Designing a minibinder against a putative zinc ribbon protein

A tyrosine on a helix of the target stands out at this site, with side chains from several parts of the binder gathered around it. It belongs to a putative zinc ribbon domain-containing protein from Euryarchaeota, and the binder is a helical miniprotein of 64 residues.

Target sequence: MGSRCIRTCQSCGMPMDSEDDFGTEADGALSDDYCTHCYQNGAFTEPDITIDGMAKVCGAIMSQLYAIPQKKAEEFSREQLSCLKRWAGREVAVCGSCGMPLLRDEDAGTEADGSLSAEYCTYCYRDGAFTEPDLTGEQAVMKYAPMMASNLGIPPLEAEEMVRQYLSTLPRWRE

Starting binder: HRMTKLYQAAVYTYHLHKLMKNPNSPETKRLIKQLIERISKIDRELYGADSPEAQYHIDELKNI

The two are predicted to dock like this:
Amino acid sequence: MGSRCIRTCQSCGMPMDSEDDFGTEADGALSDDYCTHCYQNGAFTEPDITIDGMAKVCGAIMSQLYAIPQKKAEEFSREQLSCLKRWAGREVAVCGSCGMPLLRDEDAGTEADGSLSAEYCTYCYRDGAFTEPDLTGEQAVMKYAPMMASNLGIPPLEAEEMVRQYLSTLPRWRE
Amino acid sequence: HRMTKLYQAAVYTYHLHKLMKNPNSPETKRLIKQLIERISKIDRELYGADSPEAQYHIDELKNI
Repeated sequence: MGSRCIRTCQSCGMPMDSEDDFGTEADGALSDDYCTHCYQNGAFTEPDITIDGMAKVCGAIMSQLYAIPQKKAEEFSREQLSCLKRWAGREVAVCGSCGMPLLRDEDAGTEADGSLSAEYCTYCYRDGAFTEPDLTGEQAVMKYAPMMASNLGIPPLEAEEMVRQYLSTLPRWRE
Repeated sequence: HRMTKLYQAAVYTYHLHKLMKNPNSPETKRLIKQLIERISKIDRELYGADSPEAQYHIDELKNI
């Protein structure tokens, strides 16, 4: 089974078809997970690049060389990257207030010092504070459910139930 | 899928561009050649061996 599956770099998605495609650990051993372009001597060659940054670079190349619309190419690239070990975590990065996926750097809110929030989106959280600090959980359900219904093409009551269940698990509303 | 193959070619191209910044060592040159061959294979699979697209992309990569 394993020998018939193409190993795919868990950082960039490149197939690792030959022995010299594999990156190296600090002791010189071949990496099982990462290609030589992404990973050398036990470290990523570009340790600071974000999934959004990589998706944008690959999407731009797809657009420039193959005439794929840039937004479609970026979205597809992000989709390819999102399942890879380097970028996937146990926790899905979602806004802890509204449950919106934080897929792009610009989706993130800001802390008081201007740095990107790891927990909340830009619509819910700015300058270290919630944009609607007095919003109740039920008010949030009623606010978000119509958009969910429209985006998913489902009945409003079904959307309300989905949103209510989702919000009840998020940090802002859990208590 | 066609889109999955184009994504793979873009990743190969991304790595190729990084290697081309310091192309001097024989090992780097070998990796450059390997990436170009893989990109070319994808182009031929998707556009056909004699297509203008396949020829254009090969020429573009050689001029990097």

That tyrosine is the target's Y66. The binder's first helix runs past it and across a largely hydrophobic surface that includes target C12, M14, C58, I61, M62 and F76, while its second helix reaches target H37, D20 and D21. All structures and binding changes described here come from a computational model, and none is measured. Each mutant is compared with the baseline, meaning the best design so far, and substitutions always refer to the binder.

Mutant 1. L to S at position 6, A to V at position 10 and Q to S at position 34 give a large predicted loss. In the baseline, binder L6 rests against target Y66 and I68, A10 sits against target C58 and I61, and Q34 only grazes the target. The mutant cannot be placed reliably. Serine may remove useful hydrophobic surface at 6, or valine may crowd position 10, but their effects cannot be separated.

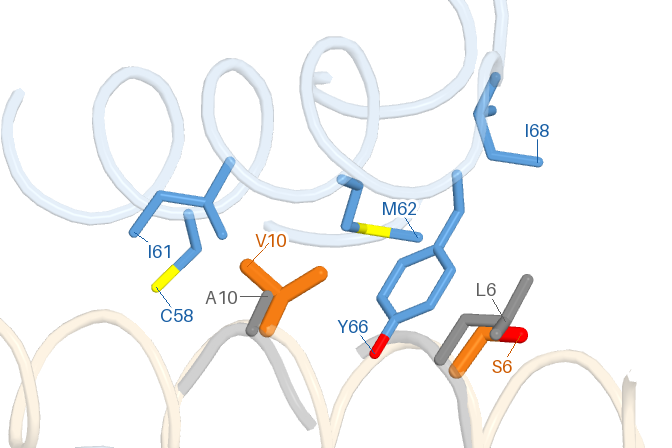
A to V at 10 and L to S at 6, overlaid on the baseline pose near target C58, I61, M62, Y66 and I68, with old side chains gray, new ones orange and target residues blue. In every panel, a dashed line is a polar contact in that particular model; the text goes by what most predictions agree on, which may be fewer bonds.

Mutant 2. With Y to Q at position 7, Y to K at position 12 and L to H at position 35, computed binding goes down sharply. Binder Y7 normally hydrogen bonds to the backbone of target C12 and lies among C58, M62, F76, S77 and Q80. Binder Y12 covers target M14 and P15, and L35 brushes target H37. No dependable pose emerges, though losing the well-surrounded ring at 7 is a plausible cause.

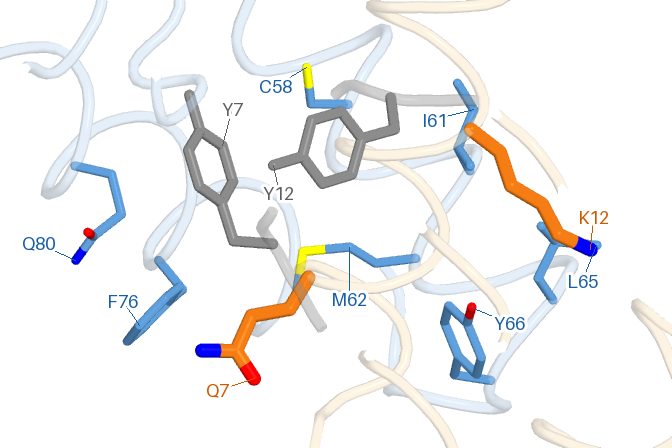
Y to Q at 7 and Y to K at 12, overlaid on the baseline pose, with target C58, M62, F76 and Q80.

Mutant 3. M to Y at position 3 underperforms in silico. The methionine, early in the first helix, fits among target M62, I68, K72 and F76. The mutant's placement is uncertain, but a rigid ring may suit this patch less well than a flexible chain.

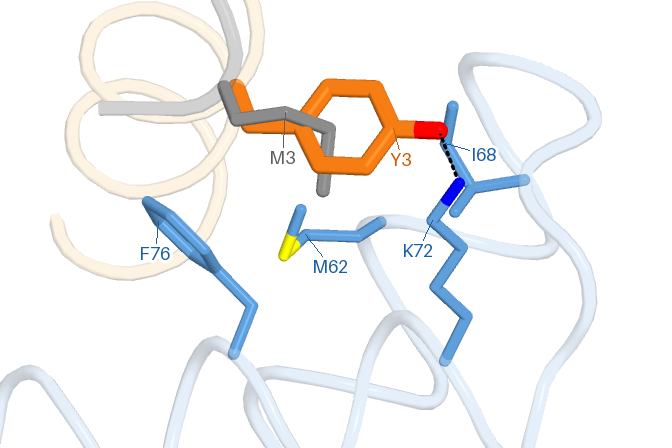
M to Y at 3, with target M62, I68, K72 and F76.

Mutant 4. Combining A to L at position 9, R to D at position 30 and L to F at position 35 brings a predicted loss. Binder A9 touches target Y66, and R30 forms a salt bridge with target D20. Aspartate could turn that attraction into repulsion, although without a trustworthy pose the added bulk at 9 or 35 is also suspect.

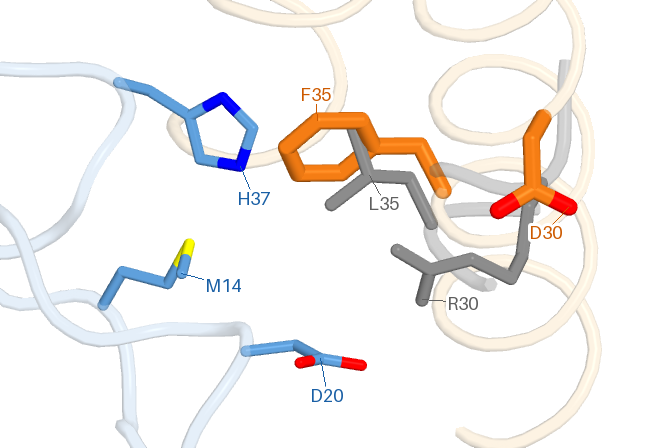
L to F at 35 and R to D at 30, with target M14, D20 and H37.

Mutant 5. Y to N at position 12 leaves computed binding about level. Asparagine keeps the contact with target M14 and gives up P15, while other contacts shift in both directions. The aromatic ring appears dispensable here, and the starting design remains the baseline.

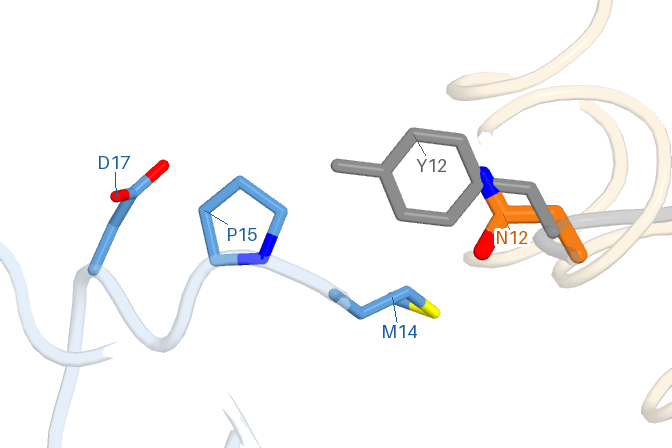
Y to N at 12, with target M14, P15 and D17.

Mutant 6. H to R at position 17 comes out ahead in the prediction and becomes the baseline. This first-helix histidine has no consistent partner, whereas the longer arginine just reaches target I61, Q64 and L65. Elsewhere, binder Y14 gains contact with target M54, and binder H57 loses its hydrogen bond to the backbone of target L65. These mixed changes do not clearly explain the gain.

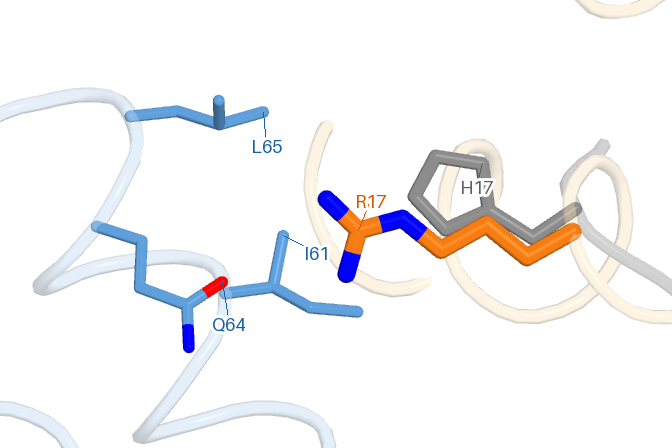
H to R at 17, with target I61, Q64 and L65.

Mutant 7. H to I at position 57 makes no appreciable difference in silico and is not kept. This loop histidine now only skims target L65 and Y66, and isoleucine makes no lasting contact, so there is probably little to lose.

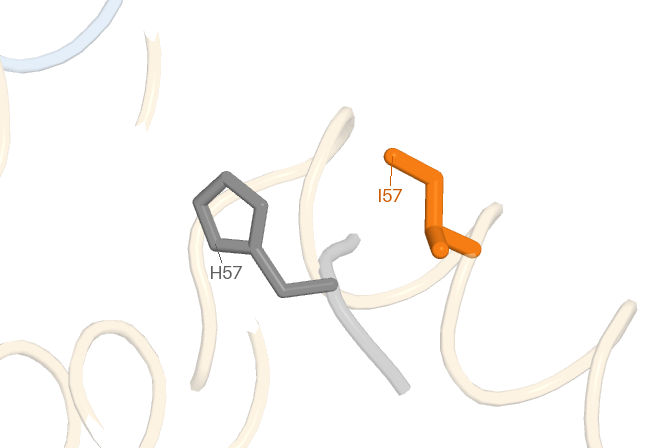
H to I at 57, with the old binder overlaid on the new pose and no target residue near enough to draw.

Mutant 8. D to Y at position 43 comes out behind in the prediction. Both side chains touch and hydrogen bond to target Y66 from the second helix. However, binder Y7 loses contact with target C58, and binder E53 with target Y66, suggesting that the larger ring disturbs the surrounding fit.

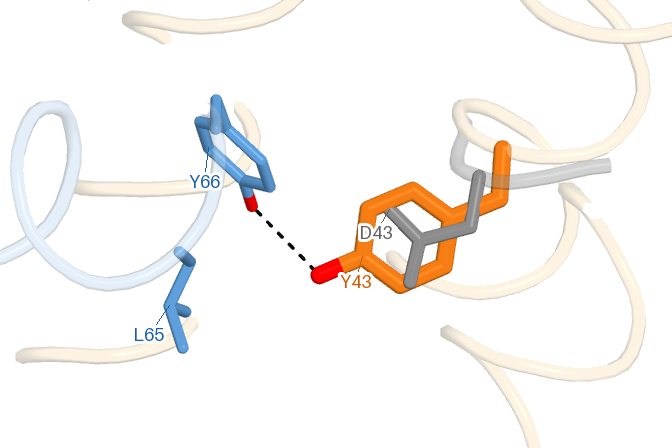
D to Y at 43, with target L65 and Y66.

Mutant 9. Q to Y at position 8, Q to A at position 34 and E to M at position 53 roughly tie with the baseline in the prediction. Tyrosine meets target P15 as glutamine does, alanine drops a faint contact with target D20 and D21, and methionine adds target L65 to an existing contact with Y66. The extra hydrophobic contact brings no net benefit in this combination, and the baseline stays.

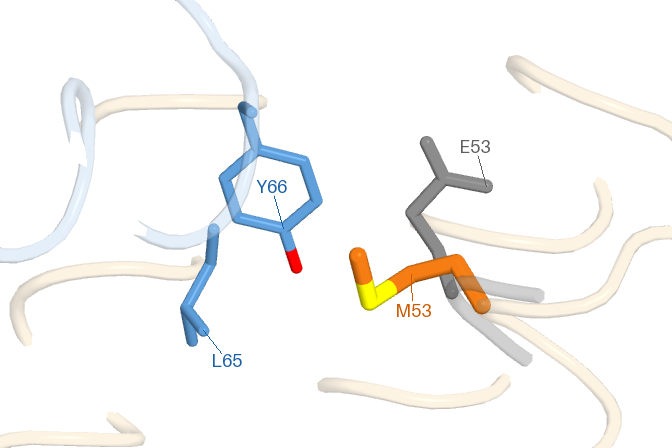
E to M at 53, with target L65 and Y66.

Mutant 10. Y to S at position 7, H to K at position 15 and K to H at position 18 produce a large predicted loss, with no reliable pose. All three alter first-helix contacts. Serine is too small to fill the space of Y7, H15 normally lies against target C12 and H37, and histidine is a poor replacement for the salt bridge from K18 to target E46. Any of them could contribute.

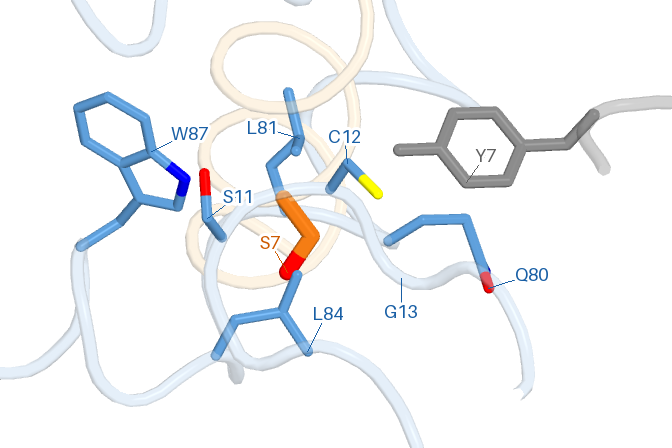
Y to S at 7, overlaid on the baseline pose, with target C12, G13, Q80 and L81.

Mutant 11. With V to M at position 11, Q to R at position 34 and R to K at position 38, computed binding goes up, and all three enter the baseline. Valine touches only target C12, while methionine also reaches M14, M54 and C58. On the second helix, R34 and K38 each form salt bridges with target D17 and D21, where the old pair offers just the bridge from R38 to D21. Deeper hydrophobic packing and better charge pairing are both reasonable explanations.

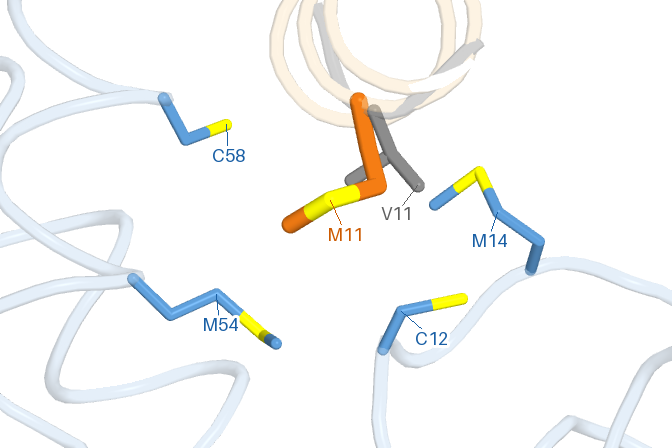
V to M at 11, with target C12, M14, M54 and C58.

Mutant 12. Y to E at position 7, Y to F at position 12 and Y to I at position 47 fall far behind in the prediction. The mutant has no credible placement. Phenylalanine is a mild change beside target M14, but isoleucine removes a ring that leans on target Y66, and glutamate would put a charge among target C58, M62 and F76. Every mutant replacing binder Y7 has fared very poorly, which suggests it is an anchor, although none changes it alone.

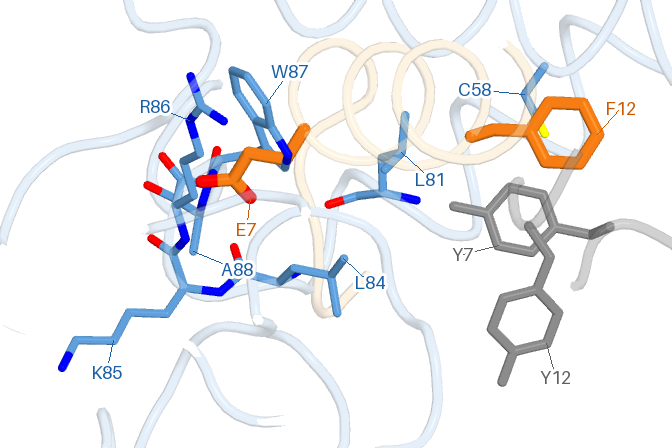
Y to E at 7 and Y to F at 12, overlaid on the baseline pose, with target C58, L81, L84 and W87.

Mutant 13. Y to M at position 12, L to K at position 31 and N to K at position 63 together outperform the baseline in silico and are carried forward. Binder M12 covers target M14 and P15, where the tyrosine by now touches only M14. Binder K31 hydrogen bonds to target T36 and lies along H37, replacing a leucine with no stable contact. Position 63, on the third helix, has no regular partner before or after, so the other two are likelier contributors.

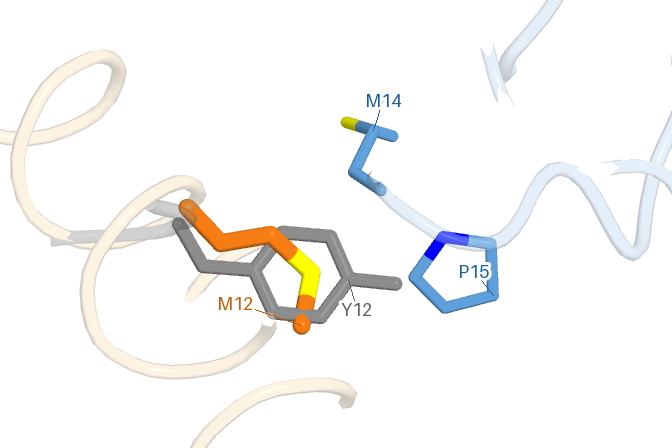
Y to M at 12, with target M14 and P15.

Mutant 14. After H to S at position 1, L to I at position 6 and T to I at position 13, computed binding is essentially unchanged. Position 1 stays out of the interface, I6 adds target M62 and I68, and I13 adds target Y66. Losses elsewhere, including a hydrogen bond from binder R17 to target Q64, may offset this packing. None of the three is kept.

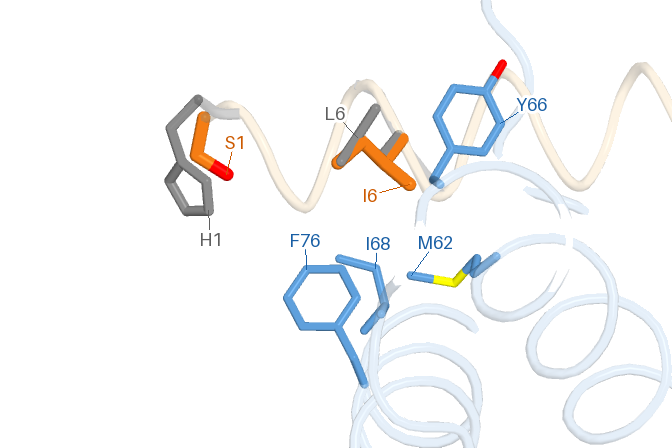
L to I at 6 and H to S at 1, with target M62, Y66, I68 and F76.

Mutant 15. D to N at position 43 yields a predicted gain and joins the baseline. Asparagine preserves both the packing and the hydrogen bond with target Y66. Meanwhile, binder Y56 gains contact with that ring and a hydrogen bond to the backbone of target L65. A neutral group of similar size may let the binder's loop settle here in a way that charged aspartate and bulky tyrosine do not.

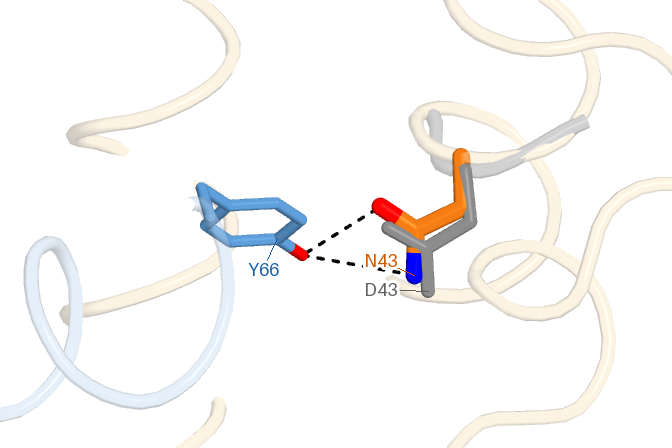
D to N at 43, with target Y66.

Mutant 16. A to T at position 10 sends computed binding steeply down. Alanine sits against target I61 and M62, and threonine touches both plus C58. More contact need not mean a better fit: the space seems too tight for a branched side chain, which would also agree with the valine in mutant 1.

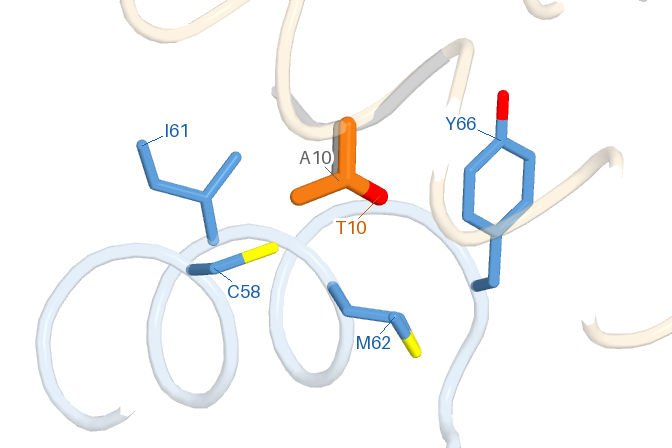
A to T at 10, with target C58, I61, M62 and Y66.

Mutant 17. M to Q at position 12 underperforms in silico. Glutamine retains target M14 but loses P15, while binder Q8 loses a hydrogen bond to the backbone of target G13, and binder K38 its salt bridge with target D17. Since asparagine and tyrosine perform alike in mutant 5, the advantage may lie in methionine being both nonpolar and flexible.

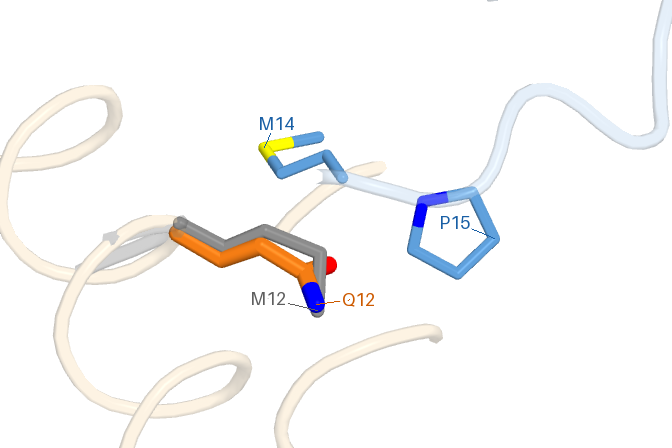
M to Q at 12, with target M14 and P15.

Mutant 18. H to I at position 15 causes a large predicted loss. Histidine contacts target C12 and H37, whereas isoleucine keeps only H37, and the hydrogen bond from binder K31 to target T36 also disappears. A flat, polar ring probably fits here better than an aliphatic chain, consistent with the lysine in mutant 10.

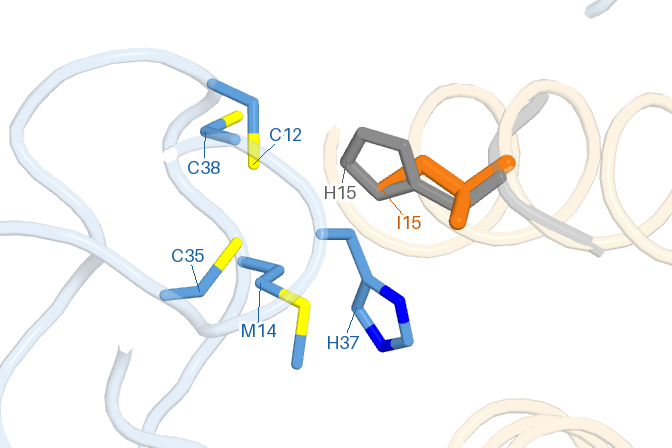
H to I at 15, with target C12, M14, C35, H37 and C38.

Mutant 19. M to L at position 11, K to R at position 38 and Y to W at position 56 come out far behind in the prediction. Leucine trades target M54 for G13 and M14. Arginine keeps the salt bridges and backbone hydrogen bond but loses packing against target P15 and D21. Tryptophan gives up the loop's hold on target L65 and Y66. The lost reach at 11 and the detached side chain at 56 are plausible causes, though neither is isolated.

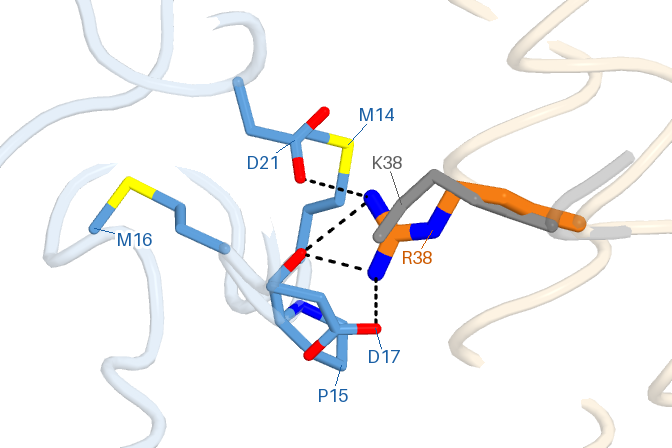
K to R at 38, with target M14, P15, M16, D17 and D21.

The best design overall is mutant 15, which comes out far ahead of the start in the prediction. It carries M11, M12, R17, K31, R34, K38, N43 and K63, accumulated through mutants 6, 11, 13 and 15.

Final binder: HRMTKLYQAAMMTYHLRKLMKNPNSPETKRKIKRLIEKISKINRELYGADSPEAQYHIDELKKI

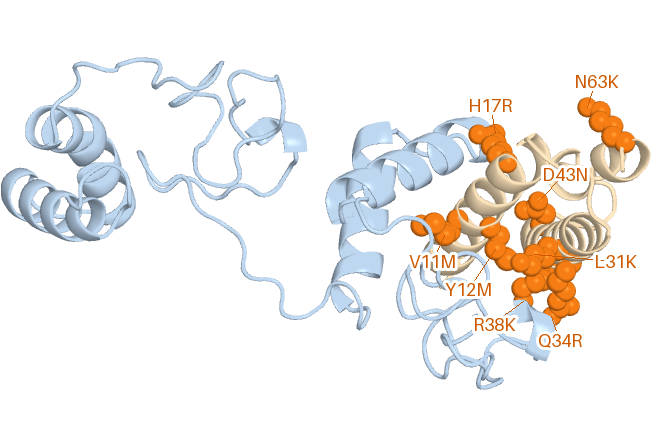
The whole final complex, with the target pale blue, the binder pale orange and side chains that differ from the start as orange spheres.

The predictions favor a binder whose first helix closely matches the target's hydrophobic surface. That means a tyrosine at 7 bonding to the backbone of target C12, a small alanine at 10, a histidine at 15 beside target H37, and flexible methionines at 3, 11 and 12. Farther along, arginine is preferred to histidine at 17, near target Q64, while binder Y14 and K18 pair with target E46.

On the second helix, the favored designs present R34 and K38 to the target's acidic D17 and D21, and K31 to target T36 and H37, although these, like M11, are supported only in combination. Around target Y66, they use a compact, neutral asparagine at 43 and retain tyrosines at 47 and 56. The predictions argue against branched side chains at 10 or 15, tyrosine at 3 or 43, glutamine in place of methionine at 12, and combinations that remove the tyrosine at 7.